# Mutating a minibinder against bacterial 2,3,4,5-tetrahydropyridine-2,6-dicarboxylate N-succinyltransferase

Target sequence: MVREDFNKAGFRYVPNAVIRKSAFVAKNAVVMPSFINIGAYVDEGTMVDTWATVGSCAQIGKNVHLSGGVGIGGVLEPLQASPTIIEDNCFIGARSEIVEGVIVEQNSVISMGVYMVKVRGYMIEKKMR

Starting binder sequence: MKYKLKIIEDGENKVYHLFDENDNYLALAVVFFNLEEPGYVITGKYDKRYKEKMREIIKEYEPEVEEAKV

All structures and effects on binding described here are computed predictions, and none has been tested by experiment.

## Candidate 1

The mutation p.Asp47Phe replaces an aspartate in the binder's first helix that has no lasting contact with the target. On the matter of this substitution, predicted binding improves greatly, and the candidate becomes the incumbent.

The new ring rests against target Gln59 and Ile85. Elsewhere, binder Asp10, Phe32 and Val41 gain packing against target Arg20, Ile38 and Val75, respectively. The likely benefit is that an unpaired charge gives way to a group able to bury nonpolar surface.

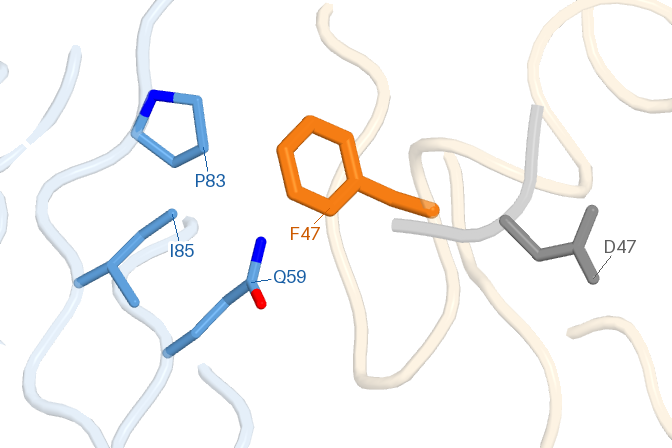
Close-up of p.Asp47Phe with the old binder laid onto the new pose, showing the old side chain in gray, the new in orange, and target Gln59, Pro83 and Ile85 in blue. Only one of the repeated predictions is pictured each time, with dashes for its possible hydrogen bonds; the text counts only contacts that most of the models share.

## Candidate 2

The binder's last residue, which grazes target Ala81 and Ser82, changes through p.Val70Gln. This variant should bind the target about as well as the incumbent, which stays.

The glutamine forms a hydrogen bond to target Ser82. At a probably exposed chain end, such a bond may be worth little more than the bonds to water it replaces.

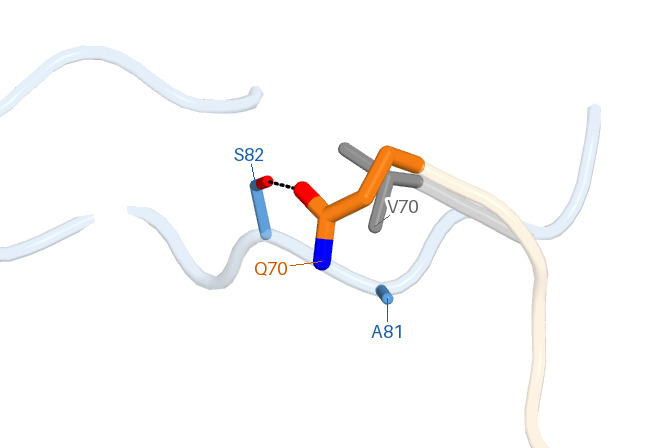
The p.Val70Gln site with target Ala81 and Ser82.

## Candidate 3

This candidate combines p.Asp10Asn, p.Leu35Met, p.Val41Ile and p.Phe47Tyr. Binder Asp10 forms a salt bridge with target Arg20 and hydrogen bonds with Ser22. Binder Leu35 and Val41 together cover target Cys57, Val75, Leu76, Leu79 and Ala81, while binder Phe47 meets target Gln59 and Ile85. The predicted verdict is a severely impaired binder, and the set is dropped.

Binder Asn10 now touches target Met1 instead, Met35 loses contact, and Ile41 keeps only target Leu79. Binder Tyr47 moves to target Ala81, Ser82 and Pro83. The whole binder appears to shift, though no single mutation can be blamed.

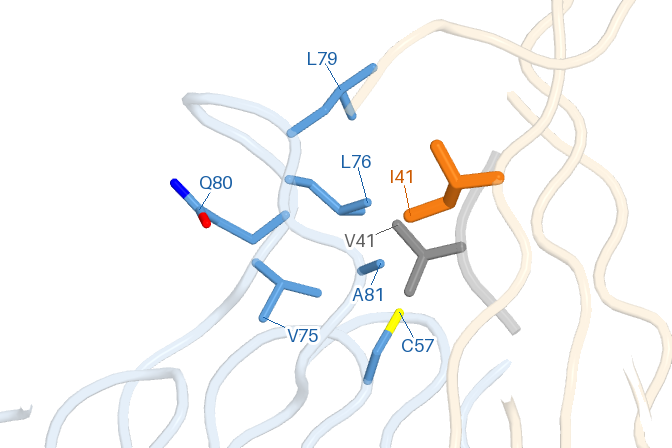
The p.Val41Ile site with target Cys57, Val75, Leu76, Leu79, Gln80 and Ala81.

## Candidate 4

In the binder's fourth strand, p.Thr43Gly removes a side chain that lies against target Cys57 and Pro83 and hydrogen bonds to Gln59 and the Cys57 backbone. Predicted binding suffers, so threonine stays.

Glycine only brushes target Gln59. The lost bonds and packing probably account for the decline, and glycine may also loosen the strand.

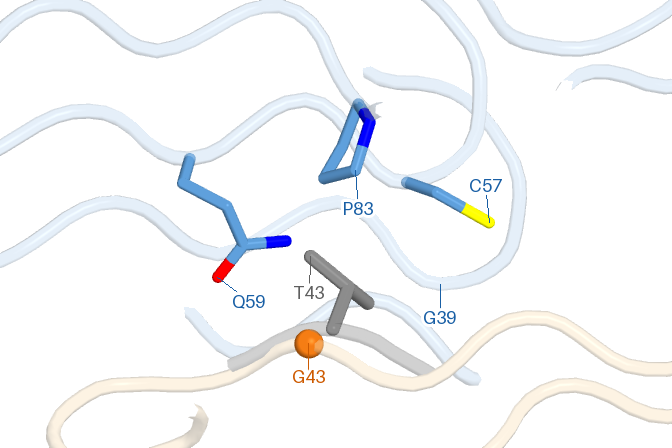
The p.Thr43Gly site with target Gly39, Cys57, Gln59 and Pro83.

## Candidate 5

The mutations are p.Tyr25Arg, p.Leu28Ser, p.Phe32Met and p.Lys45His. Binder Tyr25 touches target Phe24 and Tyr41, and binder Leu28 touches target Gly39. Binder Phe32 spans target Ile38, Cys57, Val75, Leu76 and Leu79, while binder Lys45 pairs with target Asp43. The variant should bind far less tightly than the incumbent and is discarded.

Methionine reaches only target Leu76 and Leu79, arginine loses target Phe24, and serine makes no stable contact. Histidine trades the salt bridge for contact with target Ile85. Thinner hydrophobic coverage and the missing ion pair may both contribute.

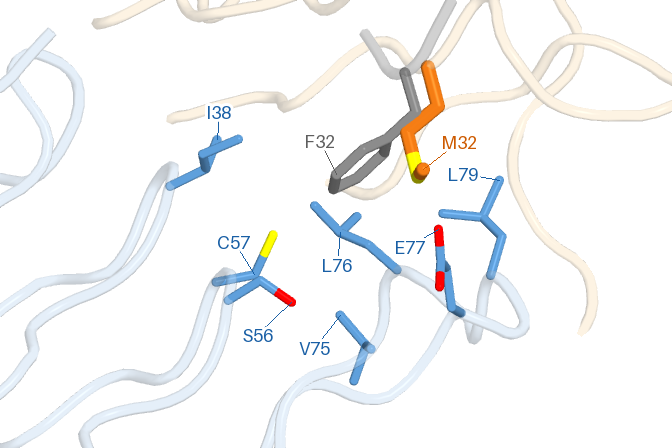
The p.Phe32Met site with target Ile38, Ser56, Cys57, Val75, Leu76, Glu77 and Leu79.

## Candidate 6

Here p.Glu9Asp, p.Asp10Glu, p.Tyr25Ile and p.Tyr40Asp arrive together. Binder Glu9 bonds through its backbone to target Lys21, and binder Asp10 engages target Arg20 and Ser22. Binder Tyr25 meets target Phe24 and Tyr41, while binder Tyr40 skims target Leu79. The predicted verdict is an impaired binder, and the incumbent stands.

The first three positions keep their main partners, but binder Asp40 makes no lasting contact. Binder Val15 and Phe32 lose target Ile38, and binder Leu35 loses target Leu76. The cost may therefore be indirect, through looser packing elsewhere.

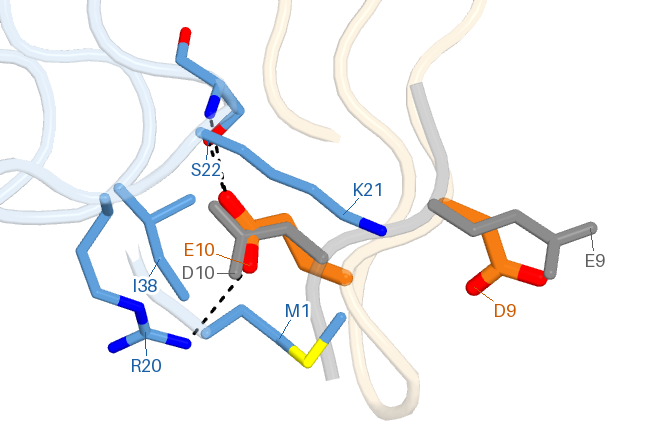
The p.Asp10Glu and p.Glu9Asp sites with target Met1, Arg20, Lys21, Ser22 and Ile38.

## Candidate 7

The mutation p.Ile42Asn alters a fourth-strand binder residue in marginal contact with target Pro83. On the matter of this change, predicted binding suffers, and isoleucine is retained.

Asparagine finds no stable partner. Binder Leu35 and Val41 lose target Leu76 and Val75, respectively, and contacts around target Gly39 rearrange. Isoleucine favors strands more than asparagine does, so it may support the fold that positions these residues.

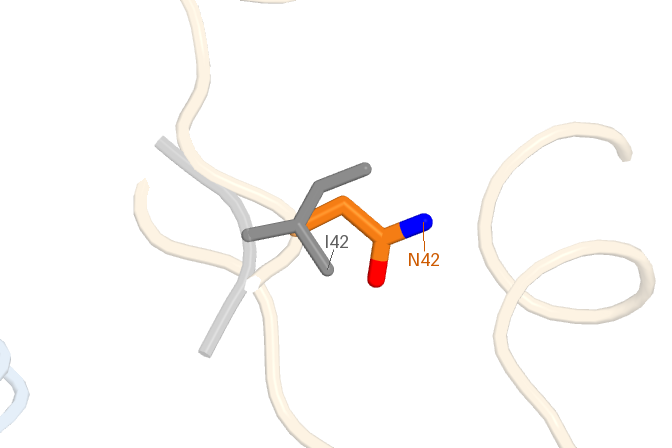
The p.Ile42Asn site, with no target residue near enough to draw.

## Candidate 8

This candidate combines p.Glu9Phe, p.Leu28Ser, p.Phe47Tyr and p.Lys69Glu. Binder Glu9 and Lys69 make backbone hydrogen bonds to target Lys21 and Ala81, respectively. Binder Leu28 touches target Gly39, and binder Phe47 meets target Gln59 and Ile85. The variant should bind more tightly than the incumbent, and all four mutations carry forward.

Both backbone bonds persist, and tyrosine keeps the partners of phenylalanine. Serine loses contact, and binder Gly44 loses its backbone bond to target Gln59. These contacts do not explain the gain, and no mutation can be credited alone.

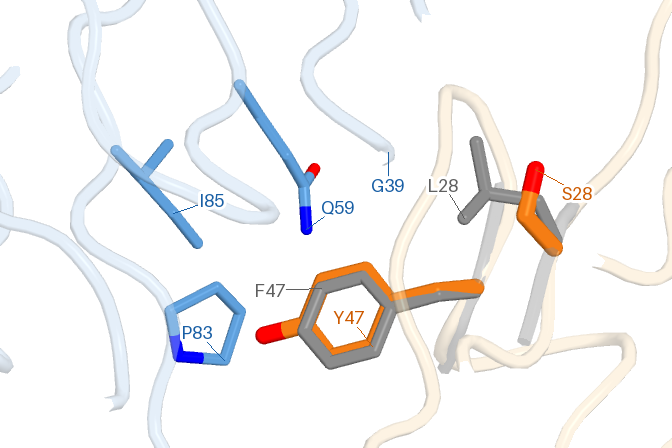
The p.Phe47Tyr and p.Leu28Ser sites with target Gly39, Gln59, Pro83 and Ile85.

## Candidate 9

In the binder's first strand, p.Asp10Gln replaces the residue that pairs with target Arg20 and hydrogen bonds to both the backbone and side chain of target Ser22. The predicted verdict is a severely impaired binder, so aspartate stays.

Glutamine keeps a bond to target Ser22 and reaches the backbone of target Met1, but the salt bridge and the Ser22 backbone bond disappear. Binder Phe9 also loses its bond to target Lys21. A short, charged side chain probably suits this loop better than a longer, neutral one.

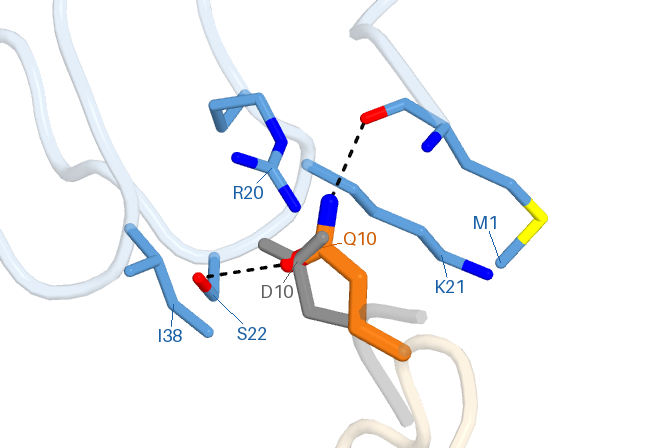
The p.Asp10Gln site with target Met1, Arg20, Lys21, Ser22 and Ile38.

## Candidate 10

With p.Val70Asp, an acid replaces the binder's terminal valine, which lightly touches target Ala81 and Ser82. Predicted binding is essentially unaffected, and the incumbent remains.

Aspartate hydrogen bonds to the backbone of both target residues and to the serine side chain. However, binder Glu69 loses its backbone bond to target Ala81, and binder Thr43 loses target Pro83. Gains and losses plausibly cancel.

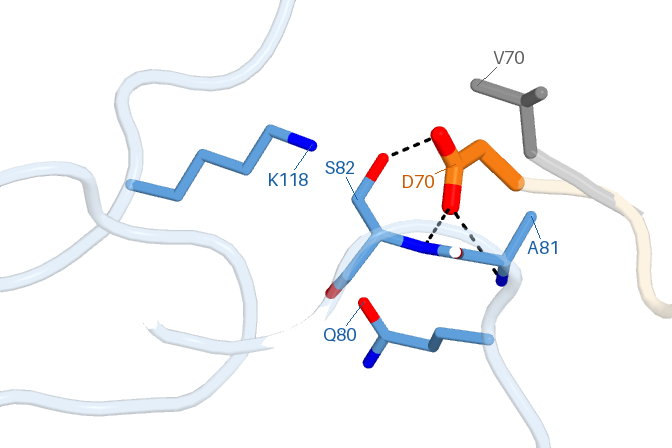
The p.Val70Asp site with target Gln80, Ala81, Ser82 and Lys118.

## Candidate 11

The mutations are p.Asp10Glu, p.His17Leu, p.Leu35Phe and p.Tyr47Phe. Binder Asp10 engages target Arg20 and Ser22, and binder His17 bonds to that serine's backbone. Binder Leu35 covers target Leu76 and Leu79, while binder Tyr47 meets target Gln59 and Ile85. The variant should bind less tightly than the incumbent and is not kept.

Glutamate preserves the salt bridge and both phenylalanines retain their sites, but binder Leu17 cannot make histidine's hydrogen bond. Binder Phe9, Phe19 and Val41 also lose interactions with target Lys21, Phe24 and Leu79, respectively. Any of these losses could contribute.

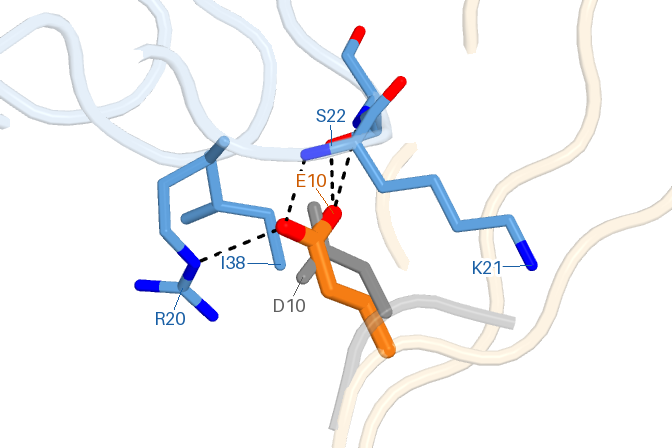
The p.Asp10Glu site with target Arg20, Lys21, Ser22 and Ile38.

## Candidate 12

Here p.Phe9Tyr, p.Tyr25Trp, p.Tyr47Ile and p.Val70Tyr arrive together. Binder Phe9 bonds through its backbone to target Lys21, and binder Tyr25 lies against target Phe24 and Tyr41. Binder Tyr47 covers target Gln59 and Ile85, while binder Val70 grazes target Ala81 and Ser82. The predicted verdict is an impaired binder, leaving the incumbent in place.

Binder Tyr9 lacks the backbone bond, tryptophan keeps only target Tyr41, and isoleucine merely skims target Gln59 and Pro83. Binder Tyr70 settles against target Ala81, apparently too little to offset the combined losses.

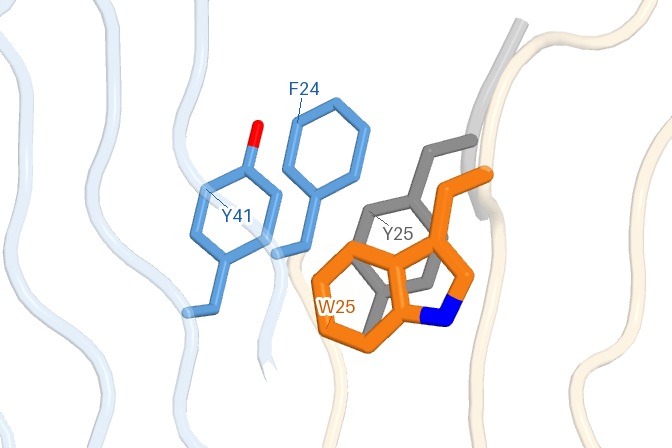
The p.Tyr25Trp site with target Phe24 and Tyr41.

## Candidate 13

The mutation p.Gly44Thr adds a side chain to a binder loop residue that just reaches target Gln59. On the matter of this addition, predicted binding suffers greatly, and glycine stays.

Threonine makes only glancing contact with target Gln59 and Ile85. Binder Thr43 loses its hydrogen bond to target Gln59, and binder Phe9 loses its bond to target Lys21. The loop may need glycine's small size or backbone freedom to seat the binder.

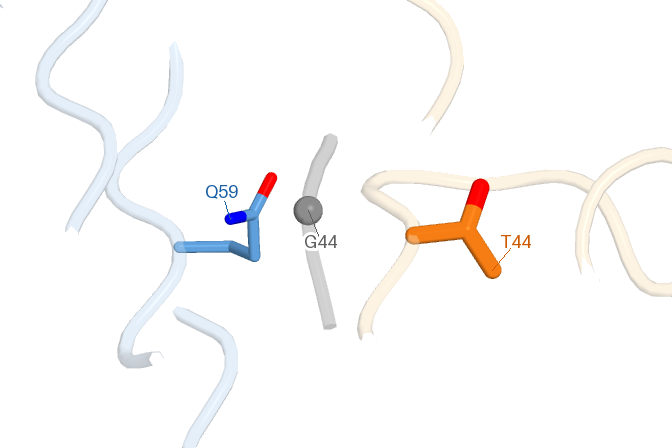
The p.Gly44Thr site with target Gln59, the old binder laid onto the new pose.

## Candidate 14

In the binder's second strand, p.His17Gln replaces a residue that hydrogen bonds to the backbone of target Ser22. The variant should bind more tightly than the incumbent, and it takes over that role.

Glutamine makes the same bond, so the contacts alone do not explain the improvement. Its flexible amide may reach the backbone with better geometry than the rigid ring does.

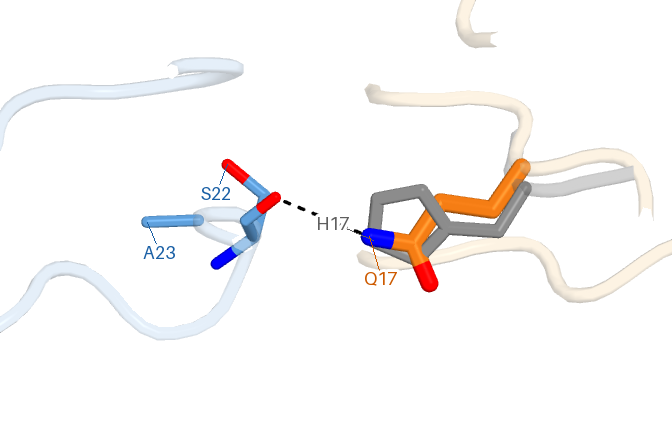
The p.His17Gln site with target Ser22 and Ala23.

## Candidate 15

The mutation p.Leu35Ile alters a binder loop residue that rests on target Leu76 and Leu79. The predicted verdict is a roughly equivalent binder, and leucine is retained.

Isoleucine holds target Leu79 but loses Leu76. That contact seems dispensable here, perhaps because binder Phe32 still covers the same target leucine.

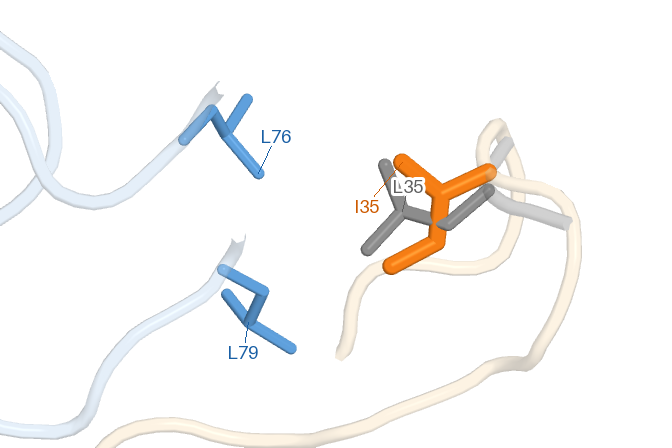
The p.Leu35Ile site with target Leu76 and Leu79.

## Candidate 16

This candidate combines p.Asn13Leu, p.Tyr25His, p.Gly44His and p.Lys45Ala. Binder Asn13 touches target Ile38, and binder Tyr25 meets target Phe24 and Tyr41. Binder Gly44 brushes target Gln59, while binder Lys45 lies along target Tyr41 and pairs with Asp43. Predicted binding suffers greatly, and the set is dropped.

The model cannot place this binder reliably, so its new contacts are unknown. Replacing binder Gly44 is a plausible cause given candidate 13, as is removing the lysine's charge, but the effects cannot be separated.

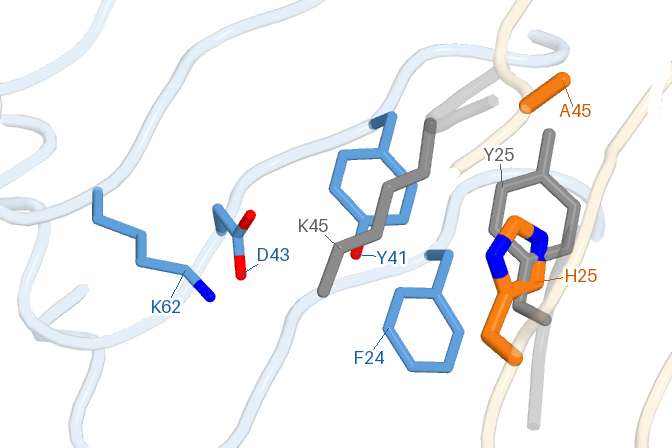
The p.Tyr25His and p.Lys45Ala sites with target Phe24, Tyr41, Asp43 and Lys62.

## Candidate 17

With p.Gly44Leu, leucine replaces the binder glycine that lightly touches target Gln59. The variant should bind far less tightly than the incumbent and is discarded.

Leucine gains a backbone hydrogen bond to target Gln59, but binder Thr43 loses its own bond to that residue, and binder Tyr47 comes away from target Gln59 and Ile85. As with threonine, a side chain here seems to disturb more valuable interactions nearby.

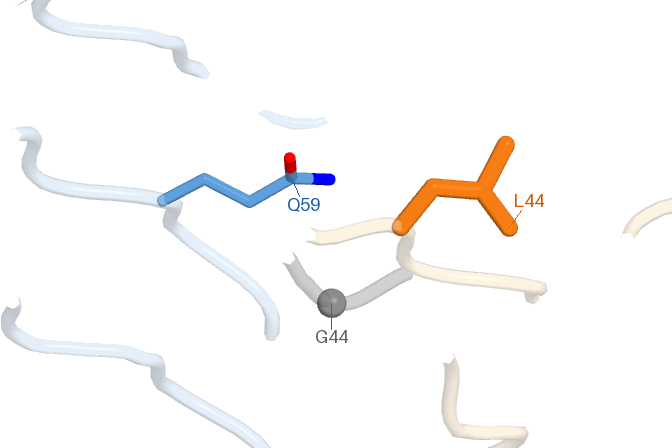
The p.Gly44Leu site with target Gln59.

## Candidate 18

The mutations are p.Asp10Gln, p.Asn13Ile, p.Tyr25Met and p.Glu37Asp. Binder Asp10 engages target Arg20 and Ser22, and binder Asn13 touches target Ile38. Binder Tyr25 meets target Phe24 and Tyr41, while binder Glu37 has no stable target partner. The predicted verdict is a severely impaired binder, and the incumbent stands.

Glutamine bonds to target Ser22 but loses Arg20, while the other mutated positions show unchanged contacts. Binder Val15, Val30 and Phe32 all leave target Ile38. The missing salt bridge is a likely contributor, since p.Asp10Gln alone is costly in candidate 9.

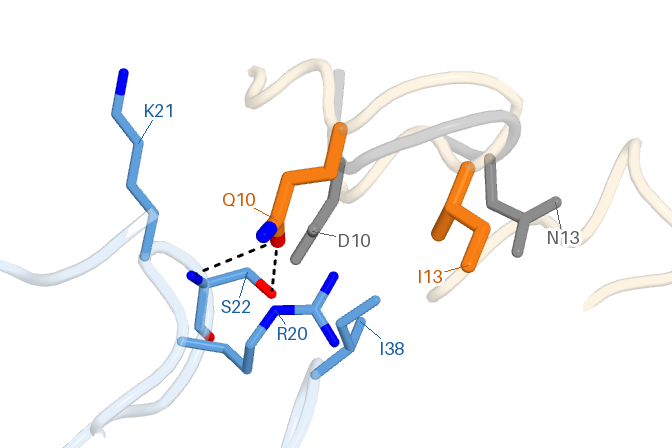
The p.Asp10Gln and p.Asn13Ile sites with target Arg20, Lys21, Ser22 and Ile38.

## The final design

The best design is candidate 14, predicted to bind far better than the start. It carries p.Glu9Phe, p.His17Gln, p.Leu28Ser, p.Asp47Tyr (by way of phenylalanine) and p.Lys69Glu.

Final binder sequence: MKYKLKIIFDGENKVYQLFDENDNYLASAVVFFNLEEPGYVITGKYYKRYKEKMREIIKEYEPEVEEAEV

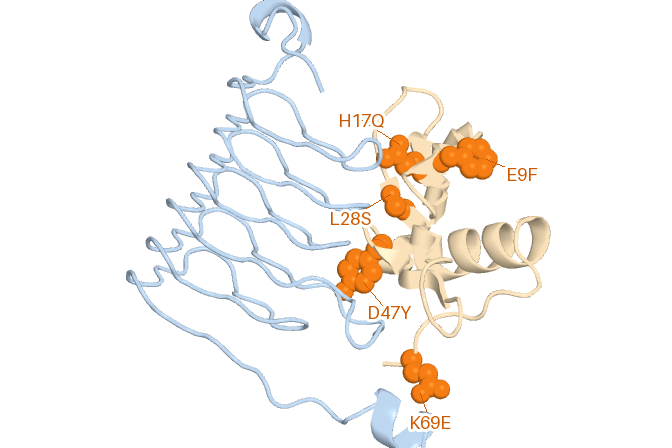
The whole final complex, with the target in pale blue, the binder in pale orange, and side chains that differ from the start as orange spheres.

## What this target wants from a binder

The predictions favor polar anchors on the target's Arg20 to Ser22 loop. Aspartate at binder position 10 supplies a salt bridge and hydrogen bonds, and glutamine is preferred to histidine at position 17. Further along, binder Thr43 bonds to target Cys57 and Gln59. Binder Lys45 pairs with target Asp43, though its contribution is never isolated.

They also favor broad nonpolar coverage. An aromatic ring at binder position 47 covers target Gln59 and Ile85, and phenylalanine there gives the largest predicted gain. Binder Val15, Val30, Phe32, Leu35 and Val41 cover the patch around target Ile38, Cys57, Val75, Leu76 and Leu79, while binder Phe19 and Tyr25 meet target Phe24.

In the binder, the predictions argue against neutralizing Asp10, stripping the side chain from Thr43, making Ile42 polar or enlarging Gly44. Replacements of Tyr25 appear only in weaker candidates, but always alongside other mutations. Extra hydrogen bonds from position 70 bring no clear predicted benefit.